# Designing a nanobody against a CesT family protein

The target is a Tir chaperone protein (CesT) family member from Comamonadaceae, possibly a single domain of it.

Target sequence: MERLEFERLCCDASAELGVADTGALGQGFGSTFRDVRFETSFDEAGDSFLLLAELGEIEESQRAAVYENMLIAQHMTWNRPSLRFGFDPERRKVMLCVEAHFGQQTGGAWLAKLMRAVAAQALEWRQTLLAGKVREGGLGHQA

Starting nanobody (VHH) sequence: QVQLQESGGGLVQPGGSLRLSCAASGTLVGLNAMGWYRQAPGKERELVASILGVLFTKYAESVEGRFTISRDNVKNTLYLQMNSLKPEDTAMYYCRDFFSNSWGQGTQVTVSS

Folding the sequences together gives this model.
């Protein structure tokens, strides 16, 4: 896909999502939807792009346990679409990286649907996985 | 502790359907990495289907298109809808929570004419 086509794809998705700066995502700048910061990484030579979503910070006392659970999750999702966790050393934030392949359904509506799903997952995990709360309180704990 | 209890197994004819349930406590099904495994007599336990969050499901090749993994976050329950059942699907079926490495006791599925 050519860069201008990718920029239009991101603009159309941003417009569908109601994001104020519809040009930011396609130009590699941060764009926020439902309190989730998104970025893209695009290379014209490939048949895919990366959608990066900021998950958030991990409480220090929970860091080791949360990292283990993230590694387990990544091991379970090595198939397509890929789930990849990353850490942004500048912002000190956990990132969710989704590799998205171009295909017959590629378009603004398709990307908007993907971004809605990723945002929902990020918001859910901020309250649970990143907070160390993958268990019900009081029922399955080892104090 | 995490506790997982499977139900919904039974005897069914080829081509029939069953819905397995895994009631969970001590873990949040909707936020977890969870899966269904099966073990036929004399065979190793194999992954049938897994789910992570809202985005990711995975199926064994032998069940893809016939089985559907899902969850109900209100009931804190994992499901396996099994359609177009075959004699080869006969096994003890187990629910697993990957984050705690916890297993249920299993539910028997038998597919025979």
């Amino acid at each position: 896909m050519e860069r201008l086509e990718f920029e239009r794809l991101c603009c159309d998705a941003s417009a569908e999502l109601g994001v104020a700066d519809t040009g930011a995502l396609g130009q590699g700048f941060g764009s926020t939807f439902r309190d989730v910061r998104f970025e893209t990484s695009f290379d014209e030579a490939g048949d895919s792009f990366l959608l990066l979503a900021e998950l958030g910070e991990i409480e220090e006392s929970q860091r080791a346990a949360v990292y283990e659970n993230m590694l387990i999750a990544q091991h379970m999702t090595w198939n397509r679409p890929s789930l990849r966790f990353g850490f942004d050393p500048e912002r000190r934030k956990v990132m969710l990286c989704v590799e998205a392949h171009f295909g017959q359904q590629t378009g603004g509506a398709w990307l908007a649907k993907l971004m809605r799903a990723v945002a929902a997952q990020a918001l859910e995990w901020r309250q649970t996985l990143l907070a160390g709360k993958v268990r019900e309180g009081g029922l399955g704990h080892q104090a | 502790q995490v506790q997982l209890q499977e139900s919904g197994g039974g005897l069914v004819q080829p081509g029939g359907s069953l819905r397995l349930s895994c009631a969970a406590s001590g873990t949040l099904v909707g936020l977890n990495a969870m899966g269904w495994y099966r073990q036929a007599p004399g065979k190793e336990r194999e992954l049938v289907a897994s789910i992570l969050g809202v985005l990711f499901t995975k199926y064994a090749e032998s069940v893809e298109g016939r089985f559907t993994i899902s969850r109900d976050n209100v009931k804190n329950t994992l499901y396996l809808q099994m359609n177009s059942l075959k004699p080869e699907d006969t096994a003890m079926y187990y629910c697993r929570d990957f984050f705690s490495n916890s297993w249920g006791q299993g539910t028997q599925v038998t597919v025979s004419s």

The modelled site on the target comprises helical residues from Asn69 to Thr77 and from Ala117 to Leu129, strand residues including Leu83, and neighbouring loops. Numbering is sequential along each chain and follows no antibody scheme. All structures and binding effects here are computed, not measured.

Each round mutates the best design so far, called the template. The first template has no reliably predicted position on the target.

## Round 1: p.Leu52Lys and p.Phe99Tyr

Binder Leu52 in CDR2 becomes lysine, and Phe99 in CDR3 becomes tyrosine. Neither has assignable contacts. Under these mutations, the interface is predicted to become weaker. The variant cannot be placed reliably either, so contacts offer no explanation.

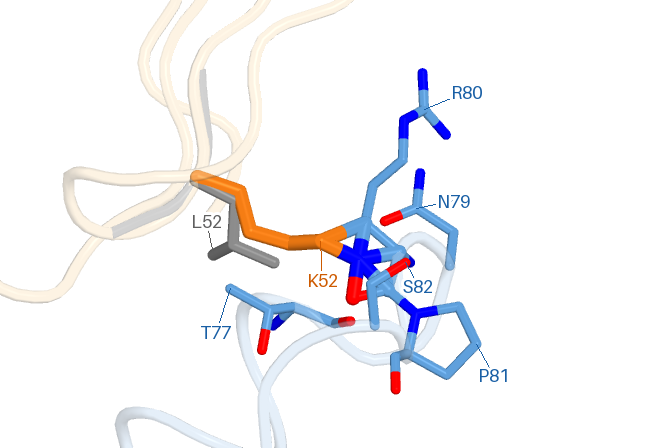
p.Leu52Lys near target Thr77, Asn79 and Arg80, with the old binder overlaid on the new pose (old side chain gray, new orange, target blue). Here and below, any dashes link polar atoms that lie close in one sampled model; a bond that most other predictions lack is treated as absent in the text.

## Round 2: p.Thr27Val and p.Ser50Thr

In the same unplaced template, CDR1 Thr27 trades its hydroxyl for a methyl, and CDR2 Ser50 gains a methyl. The pair is computed to be unfavorable for binding. No dependable pose emerges to show why, and the template stays.

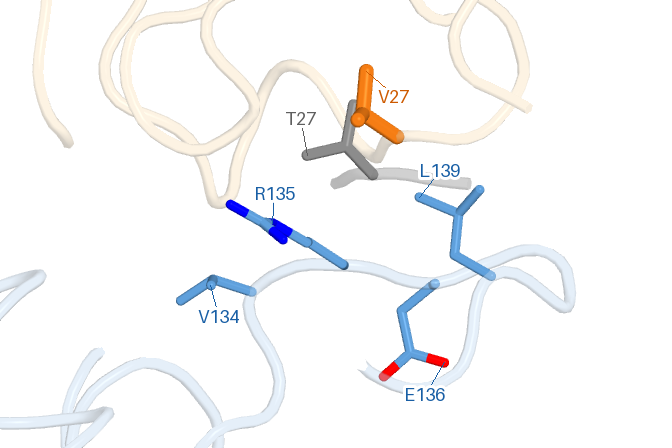
p.Thr27Val near target Val134, Arg135 and Glu136.

## Round 3: p.Gly53Asn

CDR2 Gly53, whose contacts are also unknown, gains a small amide side chain. Variant versus template: they are predicted to bind about equally. Asn53 is modelled lying against target Gln121 and hydrogen bonding to it, but this brings no clear advantage and is not kept.

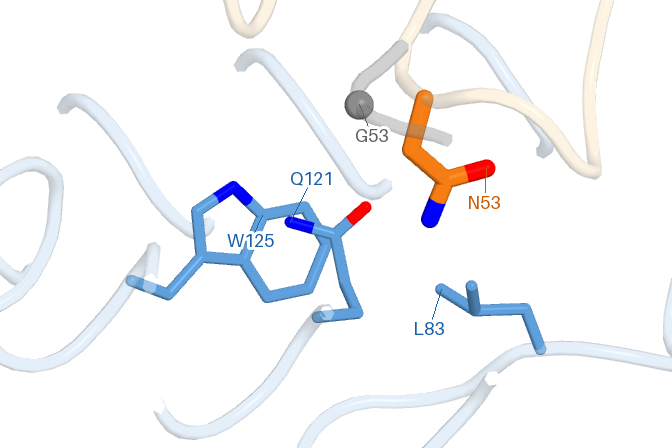
p.Gly53Asn with target Leu83, Gln121 and Trp125.

## Round 4: p.Leu52Asp

Binder Leu52, still without defined partners, becomes a short, acidic residue. The change seems to hurt predicted binding, and the pose remains uncertain. Variants with either charge here have now lost ground, which may reflect a preference for a nonpolar side chain.

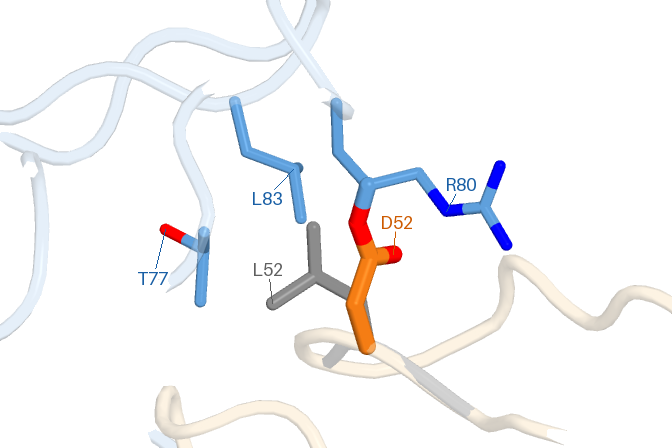
p.Leu52Asp near target Thr77, Arg80 and Leu83, with the old binder overlaid on the new pose.

## Round 5: p.Val29Leu

CDR1 Val29, likewise without assignable contacts, grows by one carbon. Following p.Val29Leu, the binder is expected to bind far more tightly, and it becomes the template.

The nanobody now has a defined pose, yet Leu29 only grazes target Asn69, Thr128 and Lys133. Such light contacts do not explain so large a gain. Leucine's longer reach or different branching may help CDR1 settle.

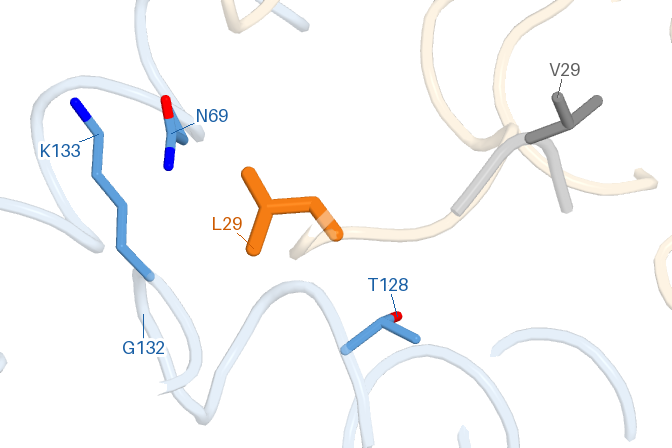
p.Val29Leu near target Asn69, Thr128 and Lys133, with the old binder overlaid on the new pose.

## Round 6: p.Asn32Val

CDR1 Asn32 hydrogen bonds to target Trp125 and Thr128 and rests against the tryptophan. The predicted binding change for p.Asn32Val is essentially none. Valine keeps the Trp125 packing without either hydrogen bond, suggesting that those bonds add little net stability. Asn32 stays.

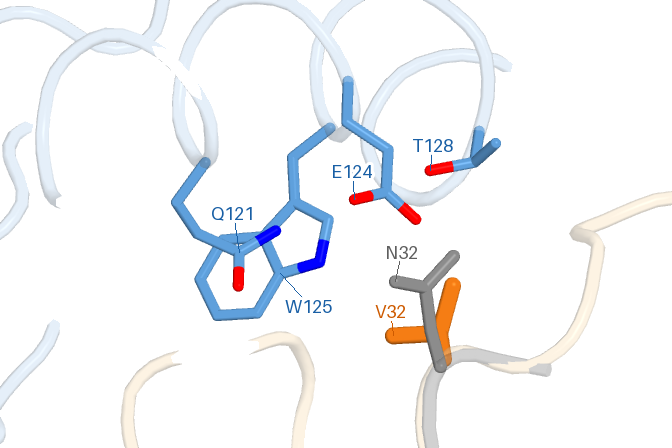
p.Asn32Val with target Trp125 and Thr128.

## Round 7: p.Leu52Gln

In the current template, Leu52 sits against target Ala73 and Trp125. Under p.Leu52Gln, the modelled interface becomes much weaker, and the defined pose is lost. That nonpolar patch probably cannot repay the cost of stripping water from a polar group, which also fits the lysine and aspartate results.

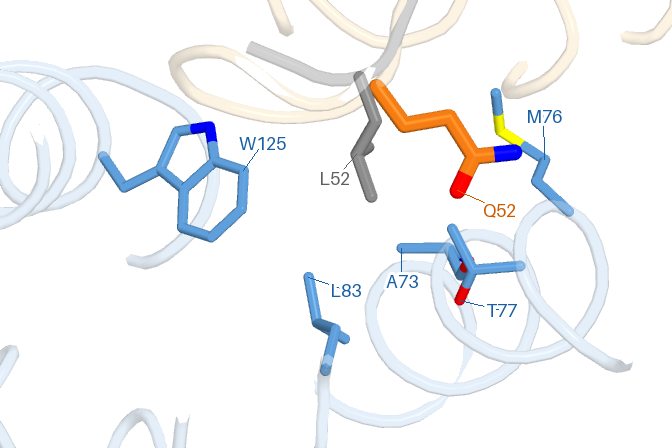
p.Leu52Gln overlaid on the earlier pose, near target Ala73, Met76 and Trp125.

## Round 8: p.Gly53Tyr

Binder Gly53, which brushes target Gln121 and Trp125, receives an aromatic ring. The mutation is predicted to be strongly unfavorable, leaving no trustworthy pose. Since asparagine is tolerated in the starting design, excess bulk is a likelier cause than a strict need for glycine.

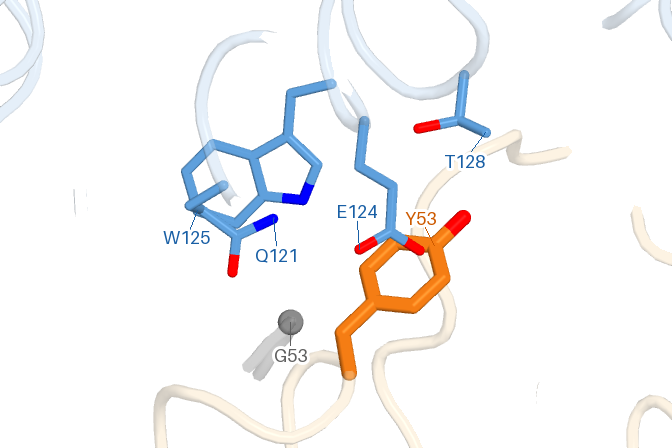
p.Gly53Tyr overlaid on the earlier pose, near target Gln121, Glu124 and Trp125.

## Round 9: p.Gly53Gln and p.Phe56Tyr

Two CDR2 residues change: Gly53, close to target Gln121 and Trp125, and Phe56, which leans on target Leu83. Against the template, the variant is predicted to bind far more weakly, and it cannot be placed confidently. Crowding at 53 or a hydroxyl beside Leu83 could be responsible, but the pair does not separate them.

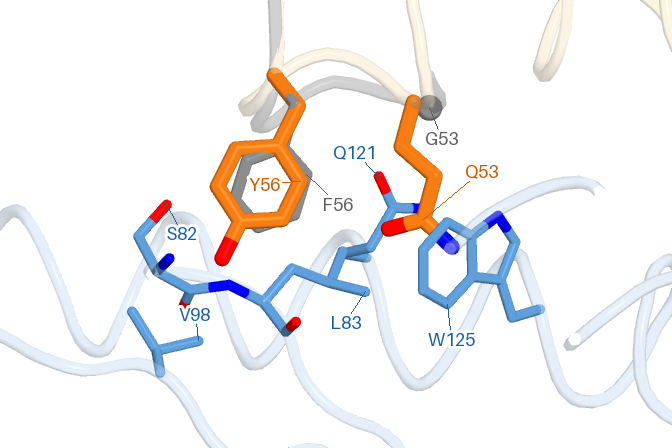
p.Gly53Gln and p.Phe56Tyr overlaid on the earlier pose, near target Leu83, Gln121 and Trp125.

## Round 10: p.Val54Ile

CDR2 Val54 contacts target Gln121 and hydrogen bonds to it through the binder backbone. The change to isoleucine seems to help predicted binding, and it joins the template.

Ile54 keeps both interactions and also reaches target Ala120, while binder Leu28 gains contact with target Val134. The extra carbon plausibly covers more of the helix without disturbing the backbone bond.

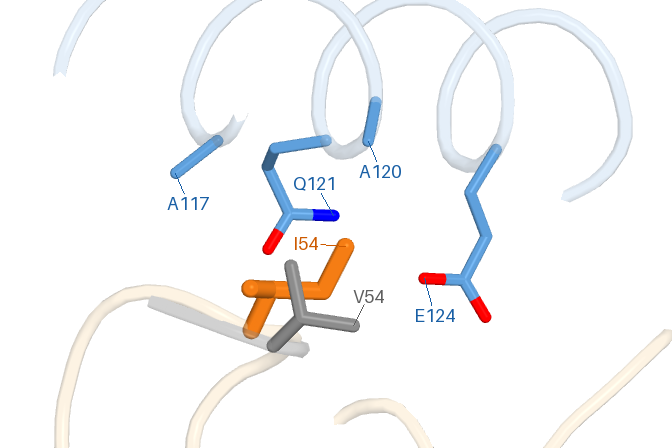
p.Val54Ile with target Ala120 and Gln121.

## Round 11: p.Phe56Pro and p.Phe98Leu

Binder Phe56 now lies against target Thr77 and Arg80, and CDR3 Phe98 against target Met76. Following both mutations, the binder is expected to bind far less tightly, and its placement becomes uncertain. Two aromatic rings are gone and proline may distort CDR2, though neither mutation can be blamed alone.

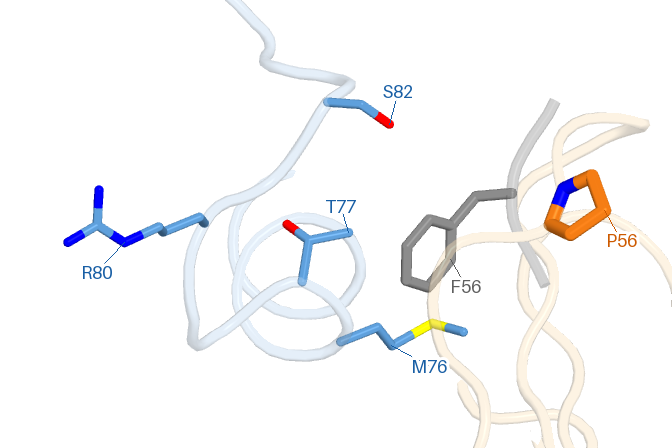
p.Phe56Pro with target Met76, Thr77 and Arg80.

## Round 12: p.Leu29Ser and p.Phe98Val

Binder Leu29, now packed against target Thr128, and Phe98, against target Met76, both shrink. The computed change in binding is a decrease. Ser29 only skims Thr128, while Val98 still meets Met76. Reduced nonpolar surface at either position could account for the loss.

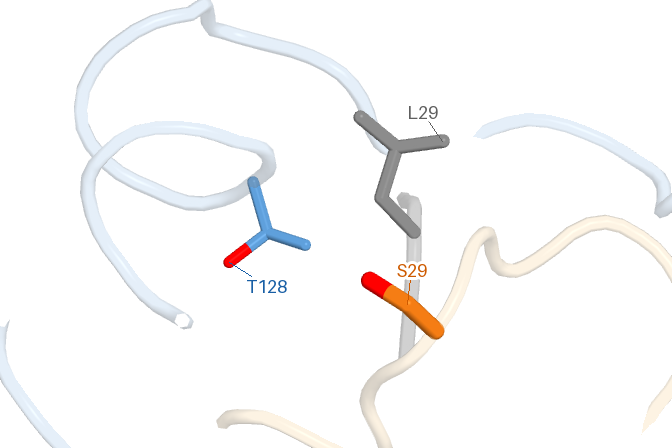
p.Leu29Ser near target Thr128, with the old binder overlaid on the new pose.

## Round 13: p.Leu55Ile

CDR2 Leu55 nestles among target Leu83, Ala117, Val118 and Gln121. Under p.Leu55Ile, the interface is predicted to weaken.

Ile55 retains only Ala117. Binder Ile54 gains target Glu124, and binder Phe56 swaps target Thr77 for Trp125, without making up the loss. Leucine and isoleucine are isomers, so shape probably matters: branching next to the backbone seems to fit this pocket poorly.

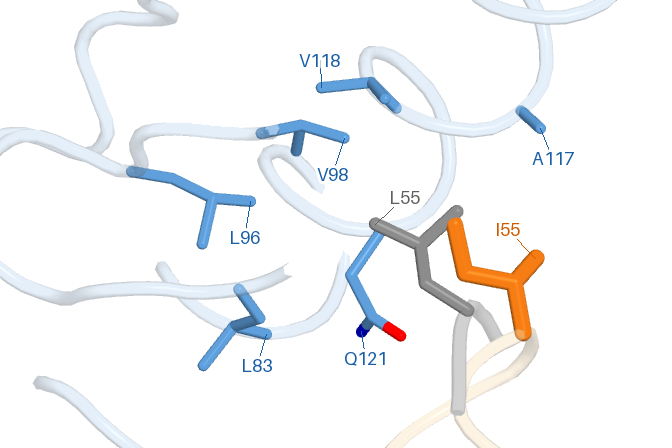
p.Leu55Ile with target Leu83, Ala117, Val118 and Gln121.

## Round 14: p.Leu29Trp

Binder Leu29, resting on target Thr128, becomes tryptophan. The mutation is computed to be roughly neutral for binding. Trp29 spreads over target Asn69, Leu129, Gly132 and Lys133, but binder Leu28 loses target Val134. There appears to be room for bulk here, with gains and losses perhaps cancelling. Leu29 stays.

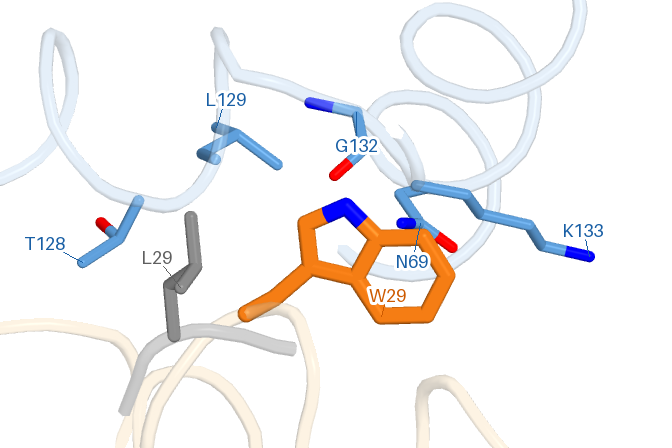
p.Leu29Trp near target Asn69, Leu129, Gly132 and Lys133, with the old binder overlaid on the new pose.

## Round 15: p.Thr27Ser and p.Leu28Phe

In CDR1, Thr27 lightly touches target Val134, and Leu28 packs against it. Compared with the template, the variant is predicted to bind more tightly, and both mutations are carried forward.

Ser27 still only grazes Val134, and Phe28 has no lasting target partner, so contacts do not explain the gain. An effect on loop shape is possible, from either mutation or both.

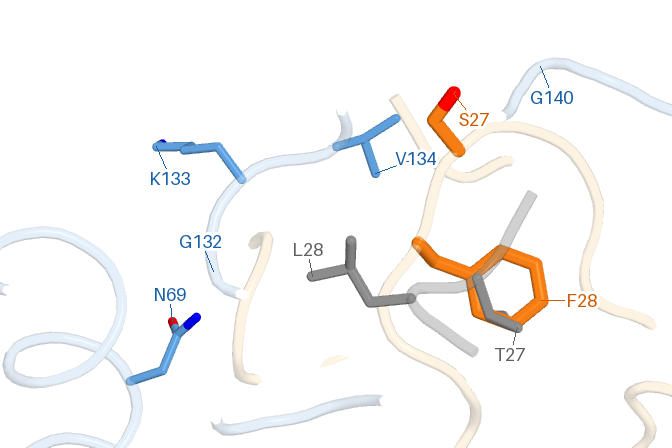
p.Thr27Ser and p.Leu28Phe with target Gly132, Lys133 and Val134.

## Round 16: p.Lys58Arg

CDR2 Lys58 hydrogen bonds to the backbone of target Met76. The change to arginine seems to do little to predicted binding. Arg58 bonds to target Asn79 instead, apparently an even trade, and the template keeps lysine.

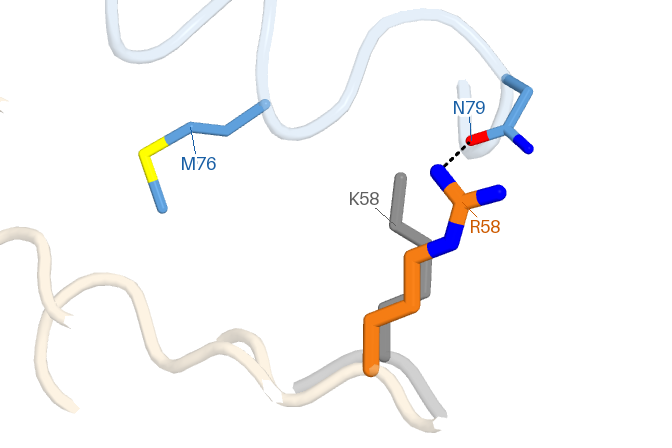
p.Lys58Arg with target Met76 and Asn79.

## Round 17: p.Gly26Thr and p.Ser50Gly

CDR1 Gly26 brushes target Gly140 and Gln142, and CDR2 Ser50 brushes target Met76. Following both mutations, the binder is expected to bind less tightly. Neither new residue holds a steady contact, and the pose shifts. Removing one glycine and adding another may alter the flexibility of both loops.

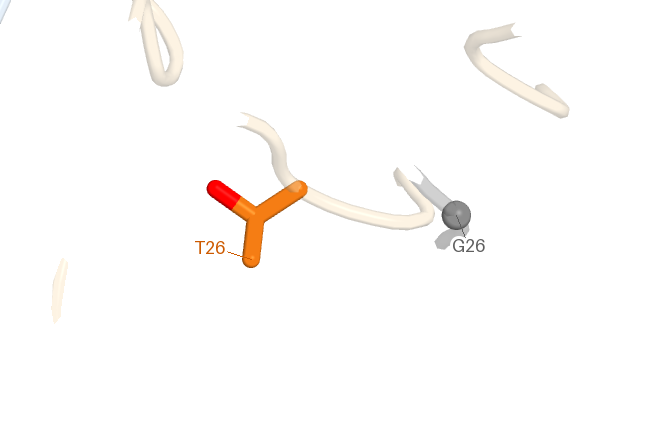
p.Gly26Thr with the old binder overlaid on the new pose and no target residue close enough to draw.

## What the target asks of a binder

The best design comes from round 15 and carries p.Thr27Ser, p.Leu28Phe, p.Val29Leu and p.Val54Ile. It has a confidently modelled interface and is predicted to bind far better than the start.

Final sequence: QVQLQESGGGLVQPGGSLRLSCAASGSFLGLNAMGWYRQAPGKERELVASILGILFTKYAESVEGRFTISRDNVKNTLYLQMNSLKPEDTAMYYCRDFFSNSWGQGTQVTVSS

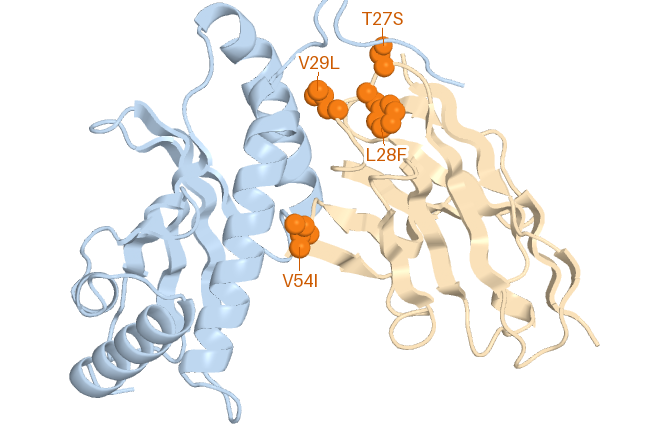
The final complex, with the target pale blue, the binder pale orange and side chains that differ from the start as orange spheres.

The predictions favor a nonpolar, closely fitted CDR2. Binder Leu52 covers target Ala73, Met76 and Trp125. Binder Ile54 lies on Ala120 and Gln121 while keeping its backbone hydrogen bond, and binder Leu55 fits among Leu83, Ala117, Val118 and Gln121. In CDR1, they favor Ser27 with Phe28, and a nonpolar residue larger than valine at 29, where leucine suffices and finally rests on target Gly132.

Other modelled contacts surround this core. Binder Ala33 and Phe98 meet target Met76, Phe56 meets target Thr77, and Phe99 meets target Asn69, Ile72 and Leu129. These three phenylalanines seem worth keeping, although none is tested alone. Framework Arg71 and Asn73, both untested, engage target Glu124 through a salt bridge and a hydrogen bond, respectively. The hydrogen bonds from binder positions 32 and 58 appear replaceable.

The predictions argue against polar or charged residues at binder position 52, bulk at 53 and branching next to the backbone at 55. On weaker evidence from paired mutations, they also discourage proline at 56 and smaller side chains at 29 and 98.